Student: The target is a transcriptional regulator from Morganellaceae, possibly a single domain of it. Its site consists mostly of loops, with some helix and strand.

Target sequence: MAKHINAHDFVSEYPFEKPLHRLIMYRVWAAGGSDGQGERIINNDAMAQFCCCSKQALYKETKVLERQGVLSVRKIASVTIDAKLKVEPVRAYTIVMGG

Starting minibinder, 94 residues: SRKAERLMEIIKRVGRRLPDDALRRNVLQMGVALVHELAGAFRGKSSRDLRLQGPQQALAQFAKAQRAMPGDPEVQRDLREAVRLAREAIRELQ

Co-folded model of the target and the binder:
Amino acid sequence: MAKHINAHDFVSEYPFEKPLHRLIMYRVWAAGGSDGQGERIINNDAMAQFCCCSKQALYKETKVLERQGVLSVRKIASVTIDAKLKVEPVRAYTIVMGG
Amino acid sequence: SRKAERLMEIIKRVGRRLPDDALRRNVLQMGVALVHELAGAFRGKSSRDLRLQGPQQALAQFAKAQRAMPGDPEVQRDLREAVRLAREAIRELQ
Repeated sequence: MAKHINAHDFVSEYPFEKPLHRLIMYRVWAAGGSDGQGERIINNDAMAQFCCCSKQALYKETKVLERQGVLSVRKIASVTIDAKLKVEPVRAYTIVMGG
Repeated sequence: SRKAERLMEIIKRVGRRLPDDALRRNVLQMGVALVHELAGAFRGKSSRDLRLQGPQQALAQFAKAQRAMPGDPEVQRDLREAVRLAREAIRELQ
């Protein structure tokens, strides 16, 4: 069984398929989101801006990272108030280093 | 709850008046998260650390909205109440 290193080393060393994957993971690390530290809420617009990508690309690539087992994303409730006041779900992120 | 209902009406009013799309989206998103916290939706389902993050980020967004709308006394009054509710939620979780 591989030894778990700290989240920073994990994000630096893991063989991500795309640079965007490492940017996403780095941002979650910077917020403090890891197995031993708990989840972190990161604003979707701010995350996409940090990653220099669209929100659509962000959502697509976070799903890839979830399927790889290195990221967990939990969606917290949204509500549609009216056509002008649409509300996106809050996303809570965690780096998953186990296994 | 009465606090959650009051905040929802505040968020609707403020959201309709905010001109900047990104700020409006952020205020609505974090405001609704705070509404759910006030309604007890996260009790027993989320850690205290996570439950604190919602109100803390809502507080930050409300402050940004206050700075963005200095000449609108109704928005300022609404945001003062939203800030009070966020701070109260933070105190109760700490």

How do they meet?

Tutor: All the structures and binding outcomes here are computed predictions, with no assay behind them. Binder helix 1 rests on the target's I81 and L85. Helix 2 reaches the target's polar N43 and D45 and hydrophobic I76, V87 and V90, while helix 3 follows the target loop from E39 to I41. Each round modifies the best design so far, the parent sequence.

Student: Round 1 is N to Q at position 26, in helix 2. The asparagine hydrogen-bonds to target N43.

Tutor: Predicted affinity decreases. Q26 only grazes target N43 and the binder shifts, suggesting that the longer amide fits this bond poorly.

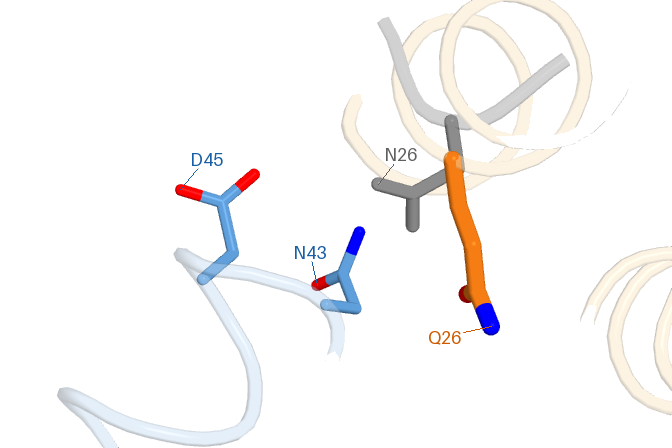
N to Q at position 26 near target N43 and D45, with the old side chain gray, the new one orange and target residues blue. Dashes in these pictures mark polar contacts in a single prediction; some don't hold up in repeat predictions, and the text doesn't count them.

Student: Round 2 pairs L to Q at position 28 with V to L at position 32. These helix 2 residues touch target L85 and V87, respectively.

Tutor: The variant ranks lower, and its placement is uncertain. Added polarity or added bulk might disturb this hydrophobic patch.

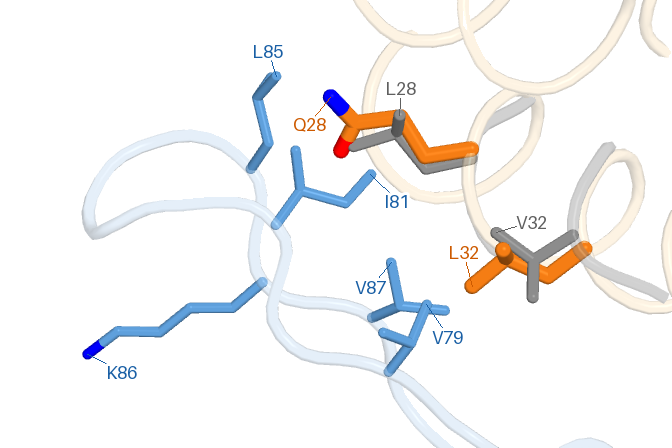
Substitutions at positions 28 and 32, overlaid on the parent pose, near target I81, L85 and V87.

Student: Round 3 is Q to K at position 57, in helix 3. The glutamine lies against target I41 and hydrogen-bonds to its backbone.

Tutor: The modelled interaction gets much weaker, with no reliable pose. An amide can both donate and accept hydrogen bonds, whereas lysine only donates, which may suit this backbone poorly.

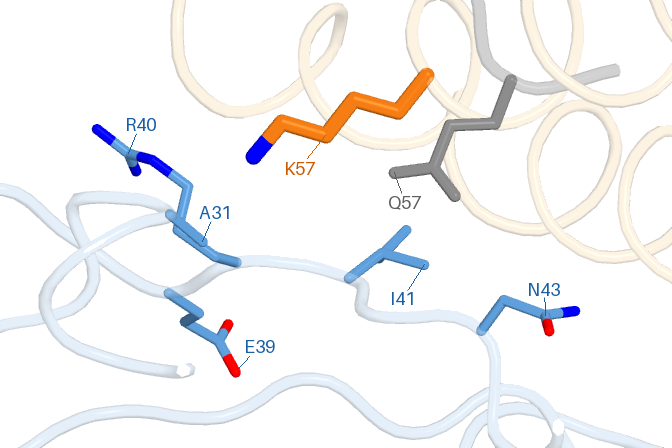
Q to K at position 57, overlaid on the parent pose, near target E39, R40 and I41.

Student: In round 4, helix 2 gets R to Y at position 25. The arginine forms a salt bridge with target D45 but sits near the positive K55.

Tutor: The predicted effect is negative. Y25 hydrogen-bonds to target N44 and E88 and touches D45, which apparently fails to replace the charge pair.

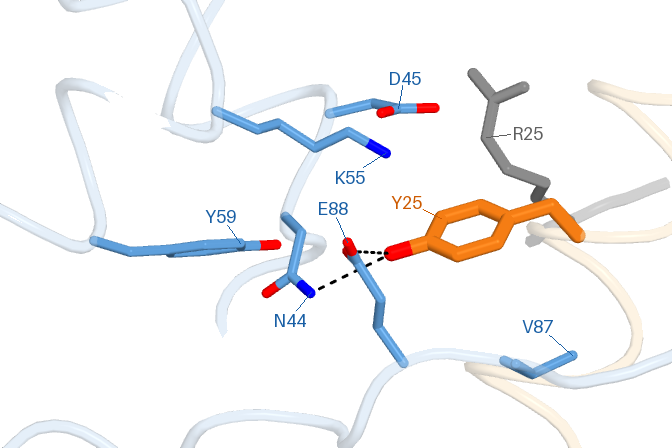
R to Y at position 25 near target N44, D45, K55 and E88.

Student: Round 5 combines N to Q at position 26 with Q to K at position 53. N26 bonds to target N43; Q53, in helix 3, bonds to the backbone of target E39 and I41 and touches R40.

Tutor: Predicted affinity decreases sharply, and no dependable pose emerges. Lysine may lose the backbone bonds and repel target R40, though it is not tested alone.

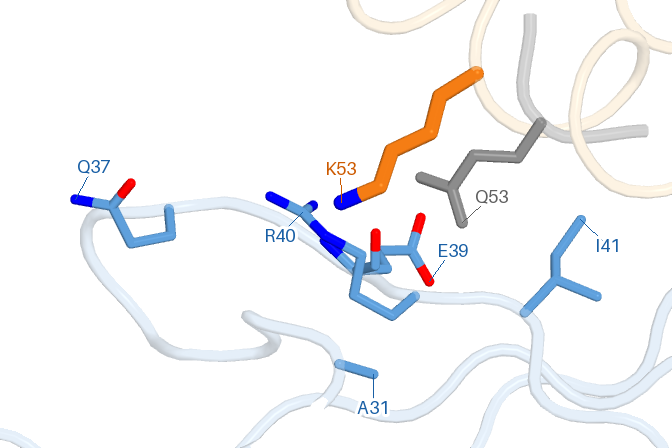
Q to K at position 53, overlaid on the parent pose, near target E39, R40 and I41.

Student: Round 6 changes only that backbone-binding glutamine: Q to E at position 53.

Tutor: It ranks lower. E53 leaves the loop for a salt bridge with target R27 and contact with A31. Charged glutamate cannot donate hydrogen bonds, so the amide probably matches the loop better.

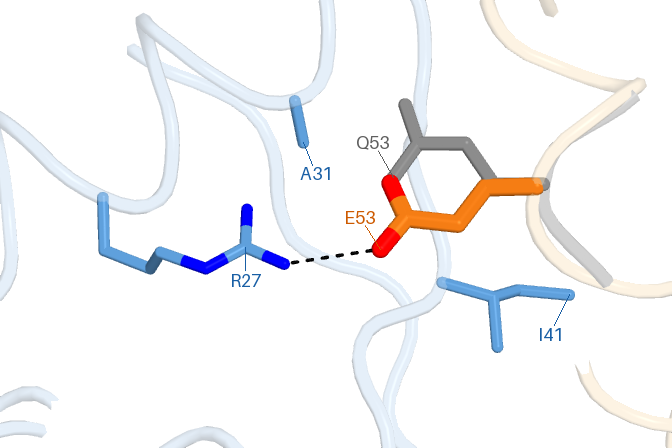
Q to E at position 53, with the parent overlaid on the new pose, near target R27, A31 and I41.

Student: Round 7 is G to S at position 15, where helix 1 just brushes target L85.

Tutor: The modelled interaction gets weaker, and the binder's position is unresolved. There may be too little room for even a small side chain.

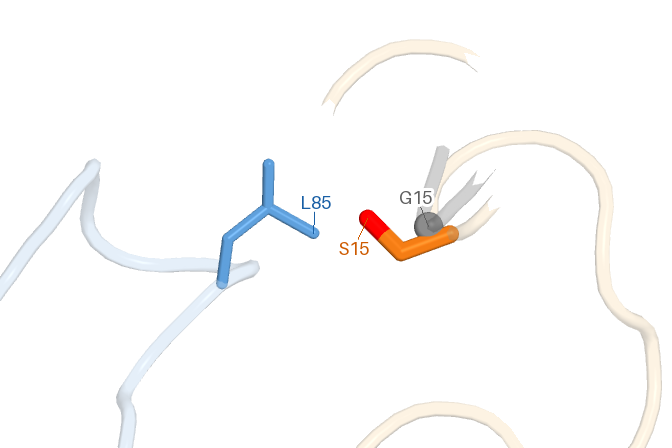
G to S at position 15, overlaid on the parent pose, near target L85.

Student: Round 8 brings R to Y at position 16 and N to R at position 26. R16, in helix 1, touches target L85, and N26 bonds to target N43.

Tutor: Predicted affinity is about unchanged, so the parent sequence stays. Y16 hydrogen-bonds to target D82 and lies against K84 and L85, while R26 hardly contacts target N43. A gain and a loss may cancel.

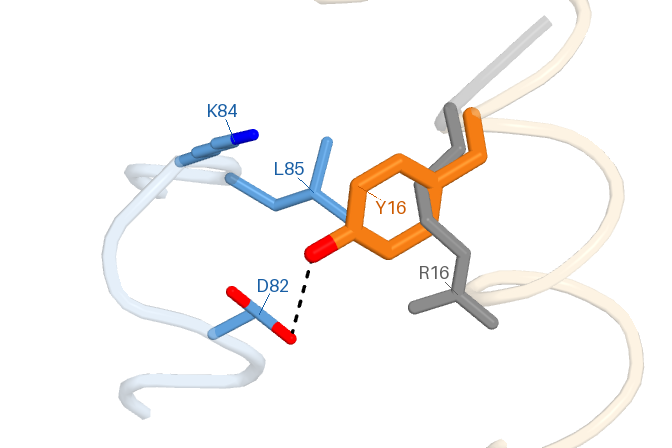
R to Y at position 16 near target D82, K84 and L85.

Student: Round 9 joins R to I at position 25 with Q to E at position 53. The originals bond to target D45 and the backbone of E39 and I41, respectively.

Tutor: The predicted effect is strongly negative, with no trustworthy pose. Removing two polar anchors together is a plausible cause.

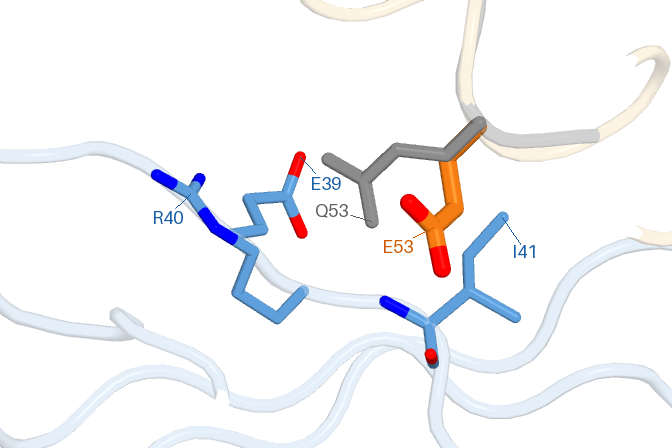
Q to E at position 53, overlaid on the parent pose, near target E39, R40 and I41.

Student: Round 10 is D to R at position 49, in helix 3. The aspartate forms a salt bridge with target R40.

Tutor: Predicted affinity increases, and this becomes the parent sequence. R49 pairs with target D35 instead, and binder L28 gains contact with target I81 and V87, although some other packing is lost. The new pairing may seat the binder better.

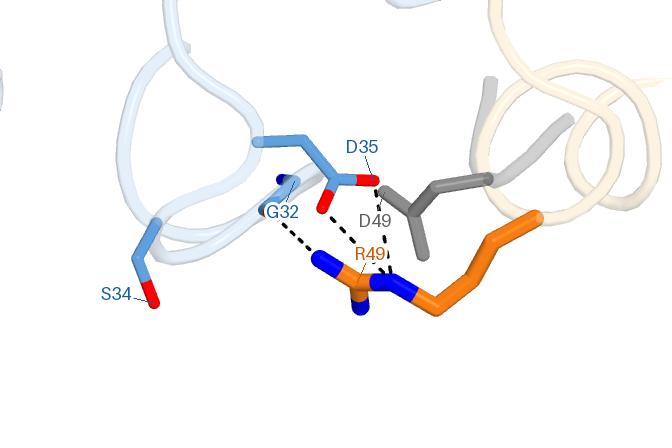
D to R at position 49, with the parent overlaid on the new pose, near target G32, S34 and D35.

Student: Round 11 is R to K at position 17, a helix 1 residue without consistent target contact.

Tutor: The variant ranks far lower. K17 has no regular partner either, yet the binder shifts. The contacts do not explain so large an effect.

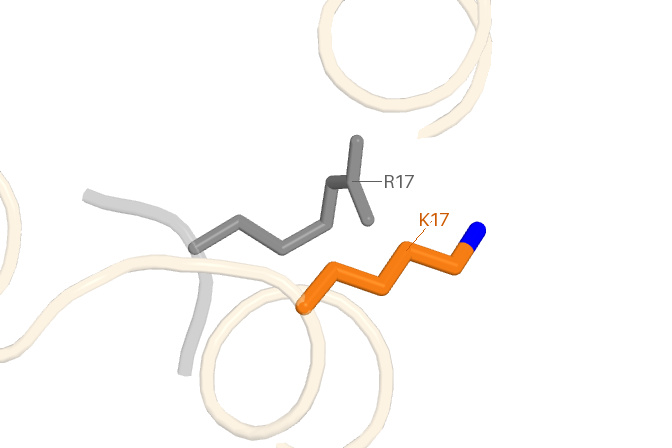
R to K at position 17, with the parent overlaid on the new pose and no target residue close enough to draw.

Student: Round 12 makes F to Y at position 42, where helix 2 rests on target I41 and I76.

Tutor: Predicted affinity decreases. Y42 keeps both contacts, so perhaps its hydroxyl is poorly accommodated beside these hydrophobic residues.

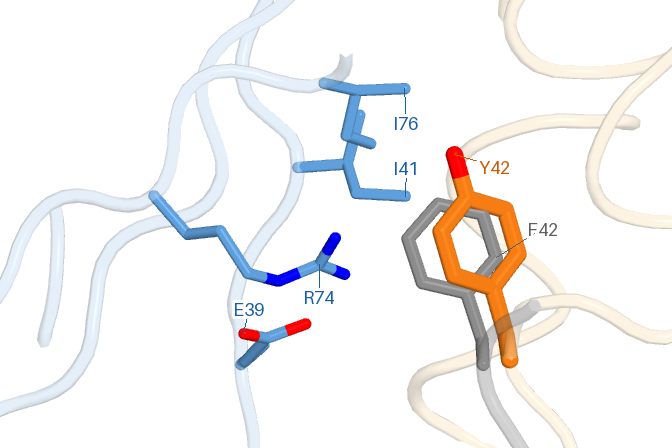
F to Y at position 42 near target E39, I41, R74 and I76.

Student: Round 13 is R to W at position 25. Here the arginine pairs with target D45 and touches E88.

Tutor: The modelled interaction gets far weaker. W25 lies against target L85 and K86 instead. As with tyrosine, losing the salt bridge is a likely cost.

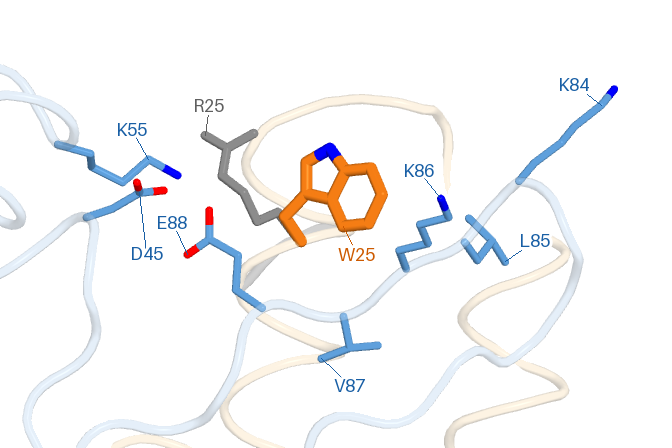
R to W at position 25 near target D45, L85, K86 and E88.

Student: Round 14 combines H to E at position 36 with P to A at position 55. H36, in helix 2, now touches target I76; P55, in helix 3, has no lasting target contact.

Tutor: The predicted effect is positive, and both enter the parent sequence. E36 meets target A77 and V79, and the binder shifts, bringing its M30 against target I41 and V90. Replacing proline may steady helix 3, but neither substitution can be credited separately.

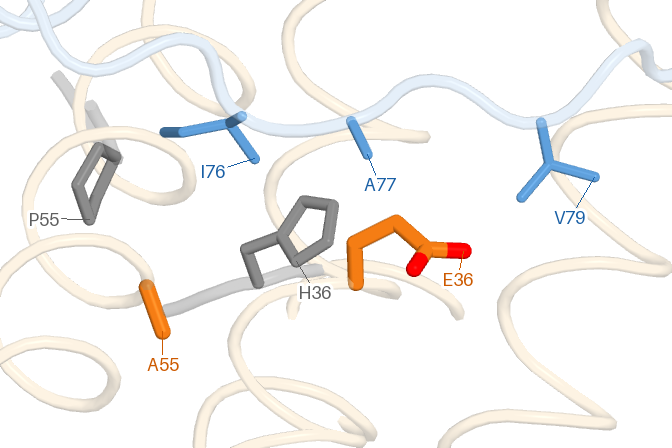
H to E at position 36 and P to A at position 55, with target I76, A77 and V79.

Student: Round 15 has K to F at position 12 and R to W at position 51. K12, in helix 1, touches target I81; R51, in helix 3, sits near the like charge of target R74.

Tutor: The pair ranks much lower and cannot be placed reliably. Either bulky ring might crowd the interface.

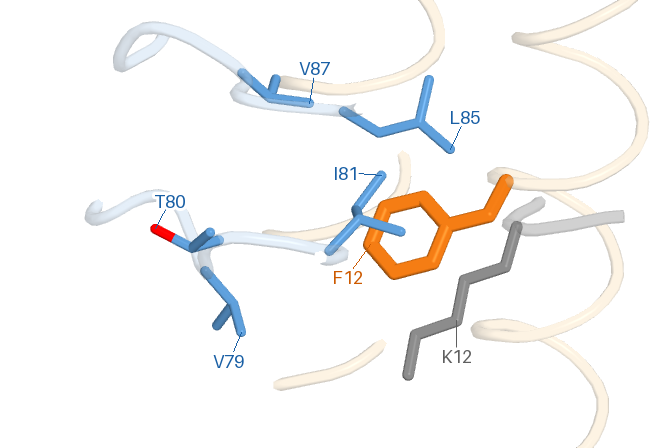
K to F at position 12, overlaid on the parent pose, near target I81, L85 and V87.

Student: Round 16 makes A to D at position 33 and E to Q at position 37, both in helix 2. A33 touches target V90; E37 forms a salt bridge with target R74 and touches I76.

Tutor: Predicted affinity decreases steeply, leaving the pose uncertain. A charge against valine, the loss of the salt bridge, or both could be responsible.

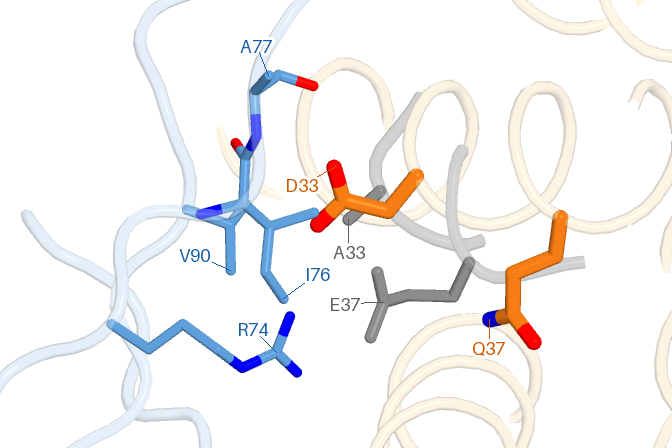
Substitutions at positions 33 and 37, overlaid on the parent pose, near target R74, I76 and V90.

Student: Round 17 couples E to S at position 37 with L to D at position 50. E37 pairs with target R74, and L50, in helix 3, leans on target E39 and R74.

Tutor: The predicted effect is very negative, with no clear placement. Serine cannot keep the salt bridge, and aspartate may repel target E39.

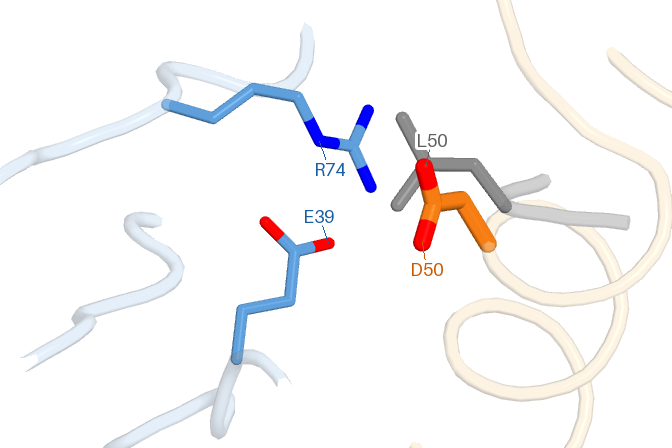
L to D at position 50, overlaid on the parent pose, near target E39 and R74.

Student: Round 18 brings R to Y at position 16 and N to Q at position 26. R16 now forms a salt bridge with target D82, and N26 bonds to target N43.

Tutor: The modelled interaction gets stronger, and both are carried forward. Y16 hydrogen-bonds to target D82 and rests against D82, K84 and L85, while Q26 only skims target N43. The ring's packing may help, but tyrosine is never tested alone, and glutamine could behave differently here than in round 1.

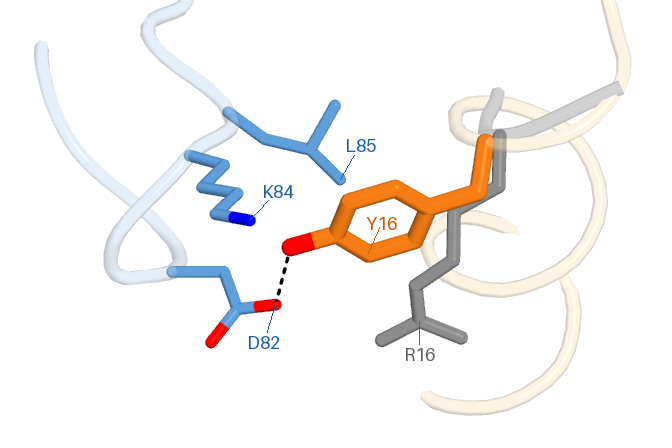
R to Y at position 16 near target D82, K84 and L85.

Student: Round 19 pairs M to R at position 8 with Q to Y at position 29. M8, in helix 1, grazes target I81; Q29, in helix 2, touches target V87.

Tutor: It ranks far lower, without a reliable pose. Tyrosine may crowd the interface, or arginine may sit poorly beside isoleucine.

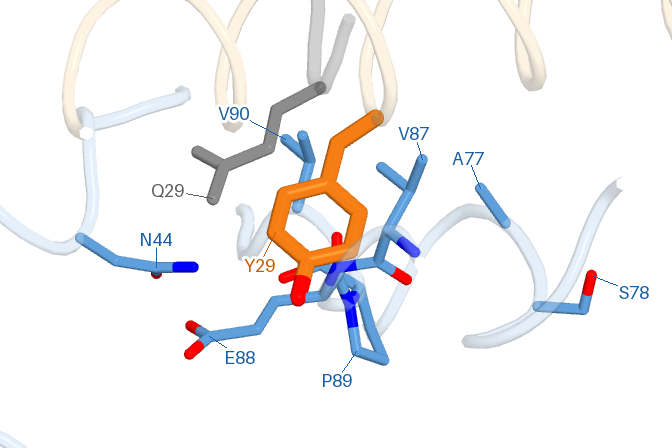
Q to Y at position 29, overlaid on the parent pose, near target N44, V87 and V90.

Student: Which design is best overall?

Tutor: The one from round 18, which ranks far higher than the start and has a confidently predicted interface. It carries Y16, Q26, E36, R49 and A55.

Final sequence: SRKAERLMEIIKRVGYRLPDDALRRQVLQMGVALVEELAGAFRGKSSRRLRLQGAQQALAQFAKAQRAMPGDPEVQRDLREAVRLAREAIRELQ

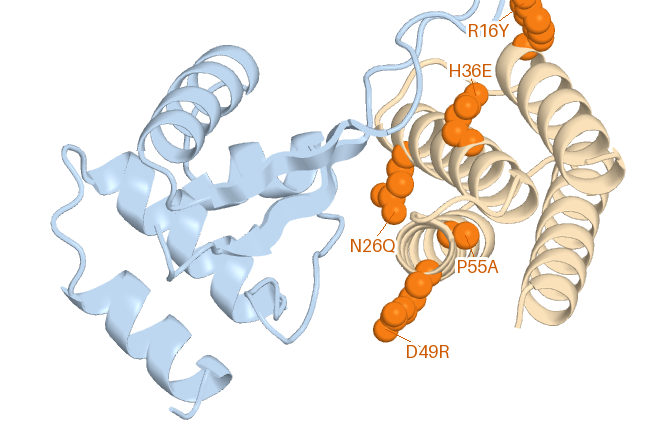
The final complex, with the target pale blue, the binder pale orange and side chains that differ from the start as orange spheres.

Student: What does this target want from a binder?

Tutor: The predictions favor compact or flexible side chains over its hydrophobic surface. Binder L28, Q29, M30, V32 and A33 together cover target I41, I76, I81, V87 and V90, while binder K12 and the aromatic Y16 hold the target loop from I81 to L85.

Around that patch, they favor complementary charges: arginine at 25 for target D45, glutamate at 37 for target R74, and arginine at 49, although its bridge to target D35 is not among the final contacts. Glutamines suit the backbone of target E39 and I41, a role filled by binder Q53 and Q57 initially and Q57 and Q61 finally.

They disfavor aromatics at 25, charges at 53 or 57, serine at 15, tyrosine at 42 and, for unclear reasons, lysine at 17. Paired substitutions also suggest, less firmly, avoiding large rings at 12, 29 and 51 and acidic side chains at 33 and 50.